Student: A tyrosine flanked by two glutamates sits on a strand of our target, a CYTH domain-containing protein from the Parcubacteria group.

The target sequence is: MKQEVEVQVIIKNPAEVERKLRKVGKFVETRKQIDKYFVLPQRDFFKKEPPVEYLRIRFEKGKNHLNYSFLHFGKNGWLRVTDEYETIIDKPEIVEEIFKKIGMVPKVTVIKIRRYFNCGNFETTLDQVNKLGNFMEIEAKRSFGSTTKTRKACLDFLRNLDIEYEMRLQMGYPRMLYRKLKKI

The starting nanobody is: QVQLQESGGGLVQPGGSLRLSCAASGFTFSKYAMSWVRQAPEKGLEWVSTIMVMLGQTYYKDSVKGRFTVSRDNAKNTLYLQMNSLKPEDAAQYYCARLRYFDPQTLEIGESLRGQGTQVTVSS

The two are predicted to dock like this:
């Protein structure tokens, strides 16, 4: 299990945001990611509102992996920390077939182009997500003393960028896409 | 021209109800989180409620929870605040605000636009 502390936002002007990120950090790479999300037939993660757990197979050139995550939300609905259990897999198509054979249920597929930036103590990503729009995530690369202080450091970094944004509370990409396709 | 226009204020008795509206123009309303803030005489500006964009999540100052309901109609570019069980301490000039950011942990807002306001008076 690996814990991540991050701040997630919706952005309106990705070109302007990238320009500002390049002033405080360095562009690293661009990756295409296809995330296929599954649930157990008797335990549908998407029936909880908000969902607190996800299971996905990520198709990413040279870096396929299987990921289970558990989301810890604060009282006002903000994401405090995510517990991740992740492993690299060679043949994600075989893992997908295994899931099918044992009765796992596909729920949504999230397709995105992710651009990575190294901003010192923070890894920042700009995401273009099919059918959803443009987003940014700021992940702390180290602890600042506590989960609360580490999140505050991410928020301070975000506010210093001086951009327009909306906090993504309880709105992971699979939840947003699932609800959009069901027209909620 | 980018603007917000509040309406629906007035005089009510304690325990009464009012519905405030905020008409938005000149920008893509559906893309912005919106807040209601208020100011009583000789007091600072006070955050009341926020409604977010993607899933319509709502947040309220503790003193108004259960009594006030924020909502929006993106087709009409209008923000609403339904105020029930009004108390004398709710009397204030009410403003709608377009947000640059909102932090649900600290309940802090960053405004990019605010309207002229509408007066709510609660007489005993």
């Amino acid at each position: 299990m690996k814990q991540e502390v991050e701040v997630q936002v919706i952005i309106k002007n990705p070109a302007e945001v990238e320009r500002k990120l390049r002033k405080v950090g360095k562009f690293v790479e661009t990756r295409k990611q296809i995330d296929k999300y599954f649930v157990l037939p008797q335990r549908d993660f998407f029936k909880k509102e908000p969902p607190v757990e996800y299971l996905r197979i990520r198709f990413e050139k040279g870096k396929n992996h299987l990921n289970y995550s558990f989301l810890h939300f604060g009282k006002n609905g903000w994401l405090r920390v995510t517990d991740e259990y992740e492993t690299i897999i060679d043949k994600p198509e075989i893992v997908e077939e295994i899931f099918k054979k044992i009765g796992m249920v596909p729920k949504v597929t999230v397709i995105k182009i992710r651009r990575y930036f190294n901003c010192g103590n923070f890894e920042t990503t700009l995401d273009q997500v099919n059918k959803l729009g443009n987003f940014m995530e700021i992940e702390a690369k180290r602890s600042f003393g506590s989960t609360t202080k580490t999140r505050k450091a991410c928020l301070d970094f975000l506010r210093n960028l001086d951009i327009e944004y909306e906090m993504r509370l309880q709105m992971g990409y699979p939840r947003m896409l699932y609800r959009k396709l069901k027209k909620i | 021209q980018v603007q917000l226009q509040e309406s629906g204020g007035g005089l009510v008795q304690p325990g009464g109800s009012l519905r405030l509206s905020c008409a938005a123009s000149g920008f893509t309303f559906s893309k912005y989180a919106m807040s209601w803030v208020r100011q009583a005489p000789e007091k600072g500006l006070e955050w009341v409620s926020t409604i977010m964009v993607m899933l319509g999540q709502t947040y309220y100052k503790d003193s108004v929870k259960g009594r006030f309901t924020v909502s929006r109609d993106n087709a009409k570019n209008t923000l609403y605040l339904q105020m029930n069980s009004l108390k004398p301490e709710d009397a204030a000039q009410y403003y709608c605000a377009r947000l640059r950011y909102f932090d649900p942990q600290t309940l802090e807002i960053g405004e990019s636009l605010r309207g002229q306001g509408t007066q709510v008076t609660v007489s005993s």

How should I read the variants?

Tutor: All structures and binding effects here are computed, not measured. Numbering is sequential along each chain, with no antibody scheme. Each variant is made from the baseline, the best design so far, and compared with it.

Student: What does Arg100→Trp in the binder's CDR3 do?

Tutor: The modelled interaction gets weaker, so the start remains the baseline. Neither design has a reliable predicted placement, so contacts cannot explain the difference.

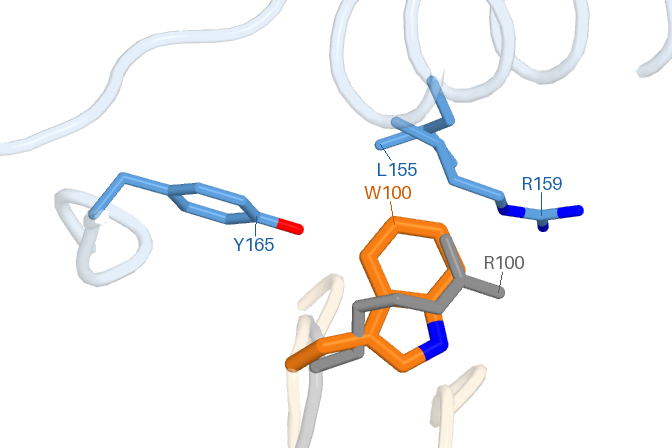
Arg100→Trp, with the old binder overlaid on the new pose, shows the old side chain in gray, the new in orange, and target Leu155, Arg159 and Tyr165 in blue. Each close-up shows one of several predicted models, with close polar atoms joined by dashes; the description keeps to bonds found in a majority of the models.

Student: And Val53→Ser in CDR2?

Tutor: The modelled interaction becomes much stronger, making this the baseline. The binder now settles into a defined position, with its Ser53 hydrogen-bonding to target Glu166 through both backbone and side chain. A small hydroxyl probably suits that carboxylate, to which valine's side chain offers no hydrogen bond.

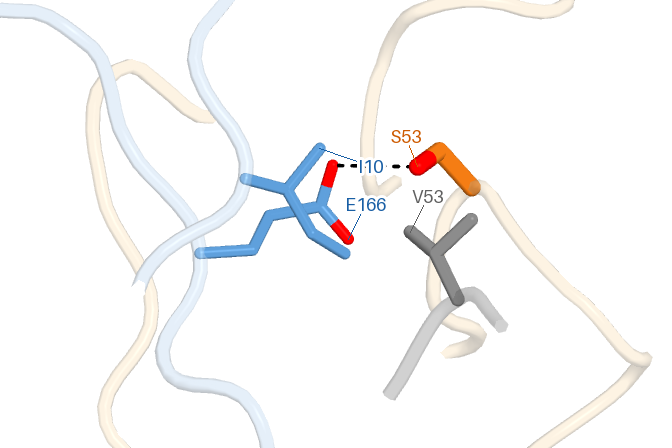
Val53→Ser is shown with target Ile10 and Glu166.

Student: What about Gln105→Leu in CDR3?

Tutor: It strengthens the modelled interaction and is kept. Glutamine lies against target Trp78 and hydrogen-bonds to target Arg151; leucine instead meets target Asn76, Trp78 and Leu169. The added nonpolar contact seems to outweigh losing both that bond and binder Pro104's contact with Trp78.

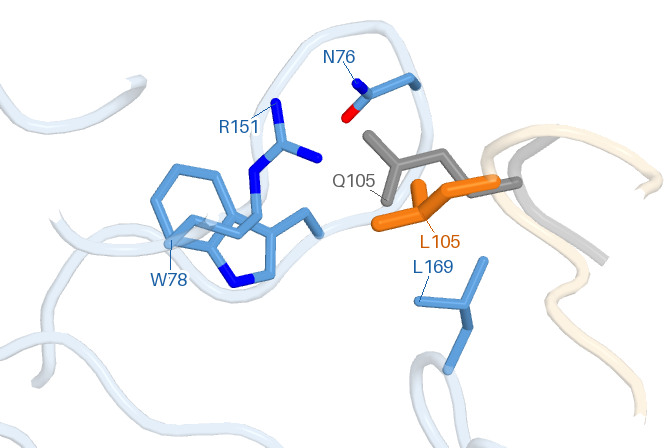
Gln105→Leu appears among target Asn76, Trp78, Arg151 and Leu169.

Student: How does Tyr32→Arg + Ser53→Gln + Arg100→Gly + Leu105→Ile fare, spanning all three CDRs?

Tutor: The modelled interaction is far weaker, and the baseline stays. In the baseline, binder Tyr32 rests on target Lys12 and binder Arg100 forms a salt bridge with target Asp162. The variant cannot be placed reliably. Losing that bridge or the serine's hydroxyl could matter, but no mutation is isolated.

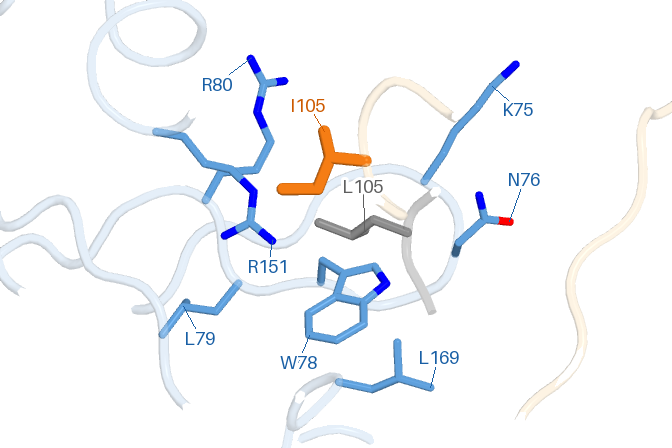
Leu105→Ile is drawn near target Asn76, Trp78, Arg151 and Leu169.

Student: What happens with Phe102→Ala in CDR3?

Tutor: The modelled interaction is about the same, so phenylalanine stays. Both residues make backbone hydrogen bonds to the backbone of target Tyr165 and Met167. This strand-like pairing apparently does not need the ring.

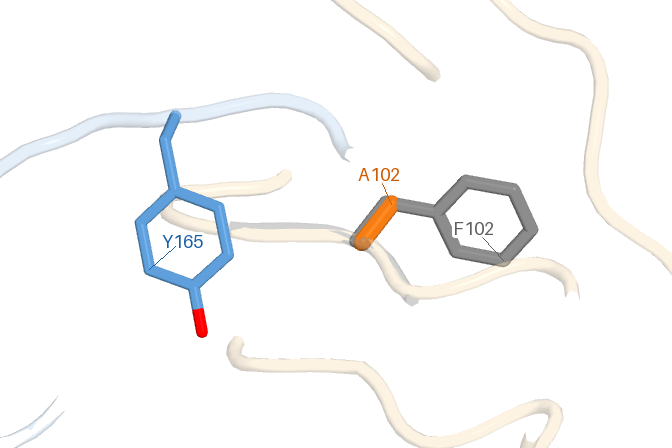
Phe102→Ala is shown beside target Tyr165.

Student: And Tyr32→Gln + Arg100→Lys + Tyr101→Phe + Asp103→Ser, in CDR1 and CDR3?

Tutor: There is little change in the modelled interaction, and none is adopted. Lysine preserves the salt bridge to target Asp162. Binder Phe101 keeps tyrosine's contact with target Tyr165 but loses its hydrogen bond and packing with target Arg159. Binder Gln32 and Ser103 only graze target Lys12 and Met167, respectively, where their predecessors pack.

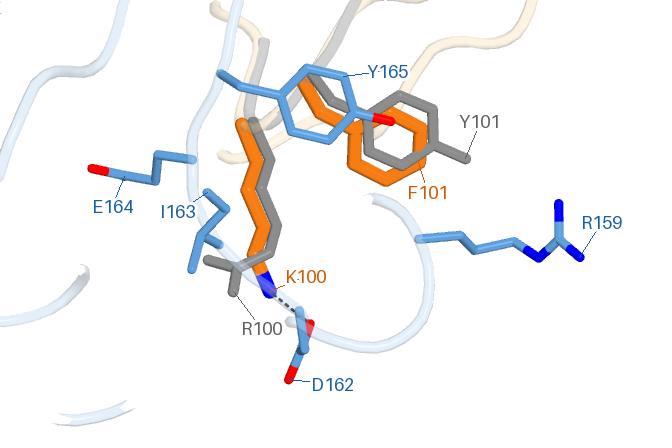
Arg100→Lys + Tyr101→Phe appears with target Arg159, Asp162, Glu164 and Tyr165.

Student: What of Tyr32→Asp + Tyr101→Asp + Asp103→Leu + Glu108→Tyr, in the same loops?

Tutor: The modelled interaction weakens sharply, so the baseline holds. No dependable pose remains. The mutations remove binder Glu108's salt bridge with target Arg159 and put new carboxylates near an acidic stretch of the target; either might contribute.

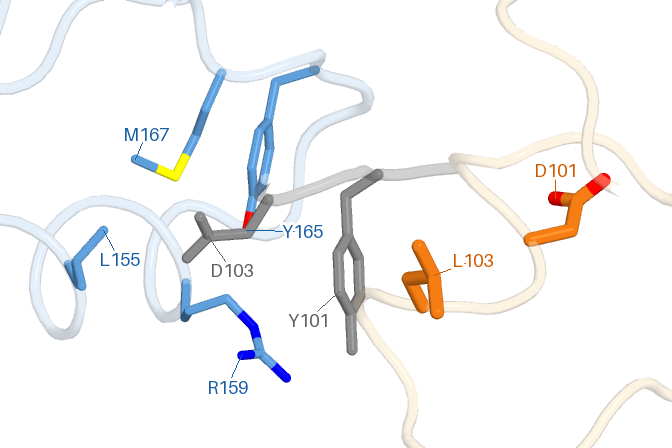
Tyr101→Asp + Asp103→Leu is overlaid on the earlier pose, near target Arg159, Tyr165 and Met167.

Student: How about Met54→Ile + Leu105→Ala, in CDR2 and CDR3?

Tutor: The pair gives a stronger modelled interaction and is carried forward. Like methionine, binder Ile54 touches target Ile10 and Phe135, but it trades target Met176 for Leu132. Binder Ala105 keeps target Asn76 and Trp78 while losing Leu169. Elsewhere, binder Tyr32 gains a hydrogen bond to target Glu164. A branched side chain may fit the hydrophobic patch well, though either mutation could be responsible.

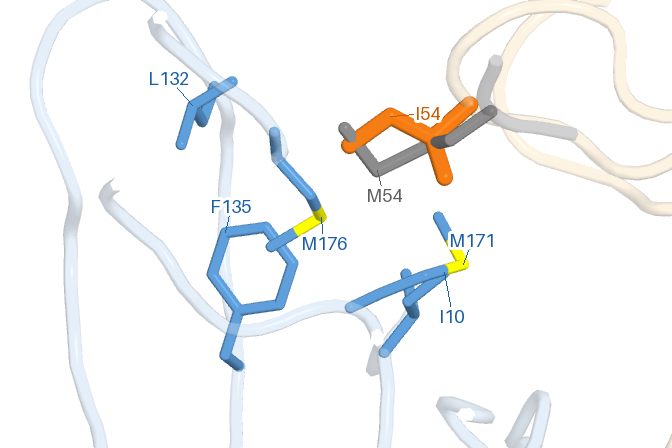
Met54→Ile is shown among target Ile10, Leu132, Phe135 and Met176.

Student: What does Tyr101→Gln do in CDR3?

Tutor: It leaves the modelled interaction essentially level and is not kept. Glutamine still lies against target Tyr165 and adds a hydrogen bond to the backbone of target Ile163, while binder Tyr32 loses its bond to target Glu164. An aromatic ring seems optional here.

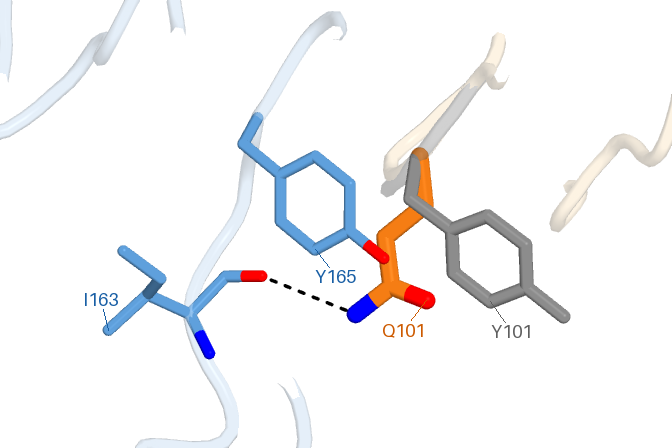
Tyr101→Gln is drawn with target Ile163 and Tyr165.

Student: And Lys31→Ile + Gln57→Asp + Ala105→Arg + Glu111→Ile, across the CDRs?

Tutor: The modelled interaction hardly moves, and the baseline is unchanged. Binder Asp57 swaps contact with target Met171 for a salt bridge to target Arg179, and binder Ile31 gains a backbone hydrogen bond to target Lys12. Binder Arg105 reaches target Leu169 but sits near the like-charged target Arg151, so gains and costs may cancel. Binder position 111 makes no lasting contact either way.

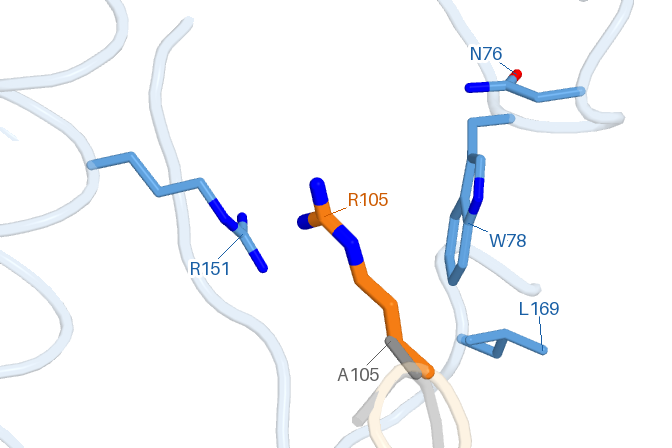
Ala105→Arg appears with target Asn76, Trp78, Arg151 and Leu169.

Student: What comes of Ile54→Val + Gln57→Asp + Arg100→Lys + Ser112→Ala, in CDR2 and CDR3?

Tutor: The modelled interaction gets stronger, and all four enter the baseline. Binder Asp57 pairs with target Arg179, while binder Lys100 keeps the bridge to target Asp162 and rests against Glu164. Binder Val54 retains target Ile10, exchanging Leu132 and Phe135 for Met176. Binder Ala112 gives up only a glancing contact, and the backbones of binder Lys31 and Ala33 gain hydrogen bonds to target Lys12 and Glu166. The credit belongs to the set.

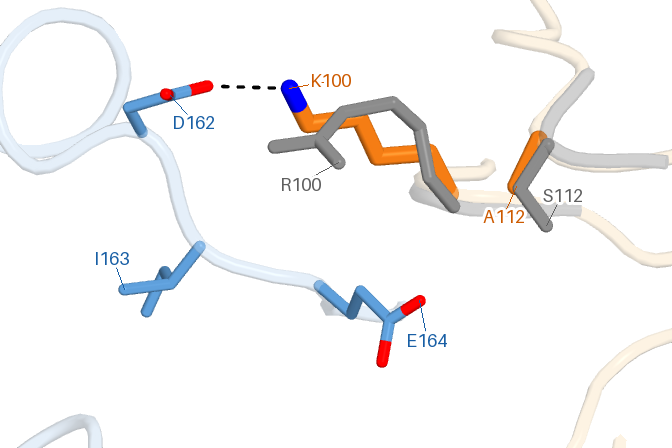
Arg100→Lys + Ser112→Ala is shown near target Asp162, Ile163 and Glu164.

Student: What about Val54→Glu?

Tutor: A much weaker modelled interaction results, so valine stays. Glutamate makes a backbone hydrogen bond to target Arg168 but abandons Ile10 and Met176, and neighbouring binder Leu55 loses its contacts with the target helix. A charge is probably unwelcome on this hydrophobic patch.

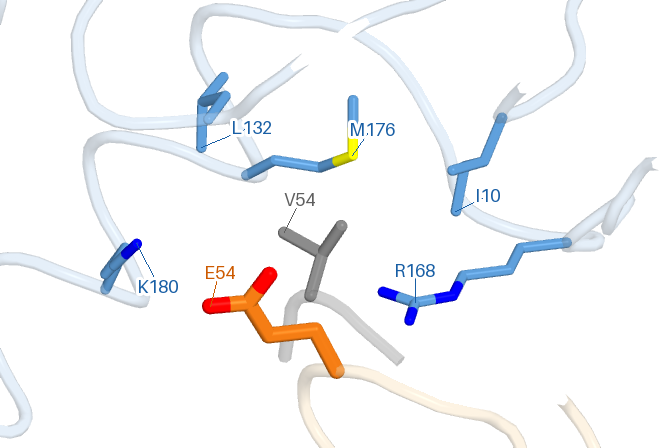
Val54→Glu is drawn among target Ile10, Leu132, Arg168 and Met176.

Student: And Asp103→Ser alone?

Tutor: It greatly weakens the modelled interaction and is dropped. Aspartate sits against target Met167, whereas serine merely brushes it and target Trp78. That hardly explains so large a loss. The same mutation is tolerated in the earlier combination, so its effect seems to depend on the surrounding sequence.

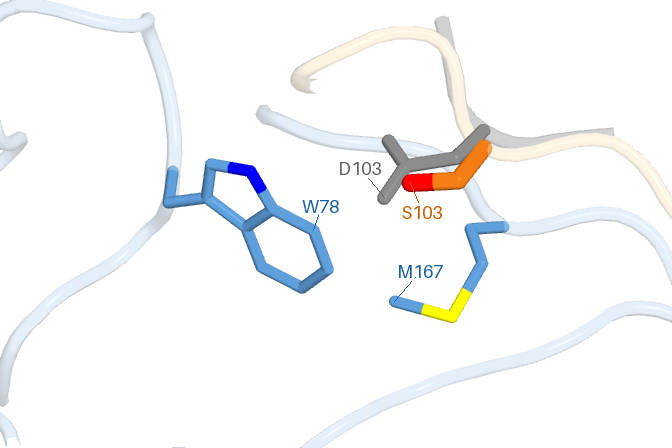
Asp103→Ser appears beside target Trp78 and Met167.

Student: How does Asp57→Thr fare?

Tutor: The modelled interaction gets far weaker, and aspartate is retained. Threonine loses the salt bridge to target Arg179 and only skims target Met171. This suggests the charge pair matters, particularly without the packing that glutamine supplies in earlier designs.

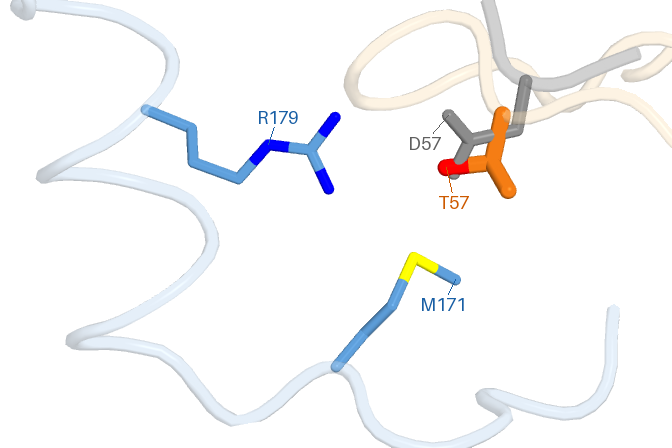
Asp57→Thr is shown with target Met171 and Arg179.

Student: What does Lys100→Val do?

Tutor: It makes the modelled interaction much weaker, so lysine remains. Valine has no stable target contact, losing both the salt bridge to target Asp162 and the backbone pairing with target Tyr165. A long, positive side chain probably helps hold CDR3 against the strand.

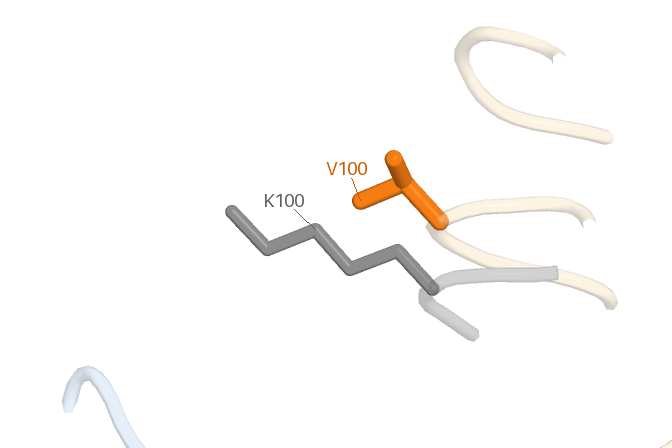
Lys100→Val is shown with the old binder overlaid on the new pose.

Student: And Phe102→Tyr?

Tutor: The modelled interaction weakens greatly, leaving the baseline in place. The backbone bond to target Met167 survives, but the one to Tyr165 goes, and binder Val54, Asp57 and Pro104 pick up contacts with target Arg168. Since alanine is tolerated in an earlier baseline, the added hydroxyl may be hard to accommodate, shifting the binder.

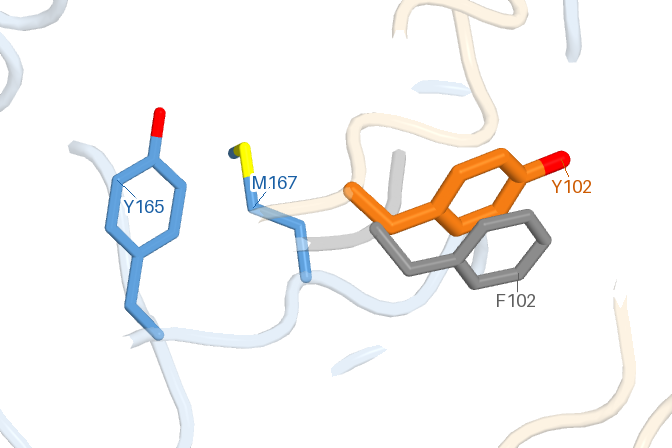
Phe102→Tyr is drawn beside target Tyr165 and Met167.

Student: Which design comes out best overall?

Tutor: The one carrying Val53→Ser + Met54→Val + Gln57→Asp + Arg100→Lys + Gln105→Ala + Ser112→Ala. Its modelled interaction is far stronger than the start's, with a confidently predicted interface.

Its sequence is: QVQLQESGGGLVQPGGSLRLSCAASGFTFSKYAMSWVRQAPEKGLEWVSTIMSVLGDTYYKDSVKGRFTVSRDNAKNTLYLQMNSLKPEDAAQYYCARLKYFDPATLEIGEALRGQGTQVTVSS

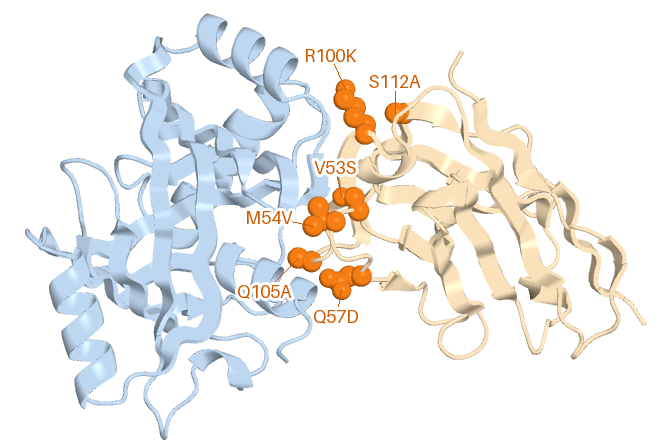
The whole final complex shows the target in pale blue and the binder in pale orange, with side chains that differ from the start as orange spheres.

Student: So what does this target want from a binder?

Tutor: The predictions favor a CDR3 whose backbone, at positions 100 and 102, pairs with target Tyr165 and Met167. Complementary charges surround that pairing: lysine or arginine at binder 100 for target Asp162, binder Arg98 for target Glu164, and binder Glu108 for target Arg159.

In CDR2, they favor serine at 53 for target Glu166, a hydrophobic residue such as valine or isoleucine at 54 for the patch around target Ile10, and aspartate at 57 for target Arg179, with binder Leu55 lying along the same helix. Binder 101 is more forgiving, and leucine and alanine both appear at 105 in improved designs.

They argue against a negative charge at binder 54, valine or tryptophan at 100, tyrosine at 102, threonine at 57 and, in the final sequence, serine at 103.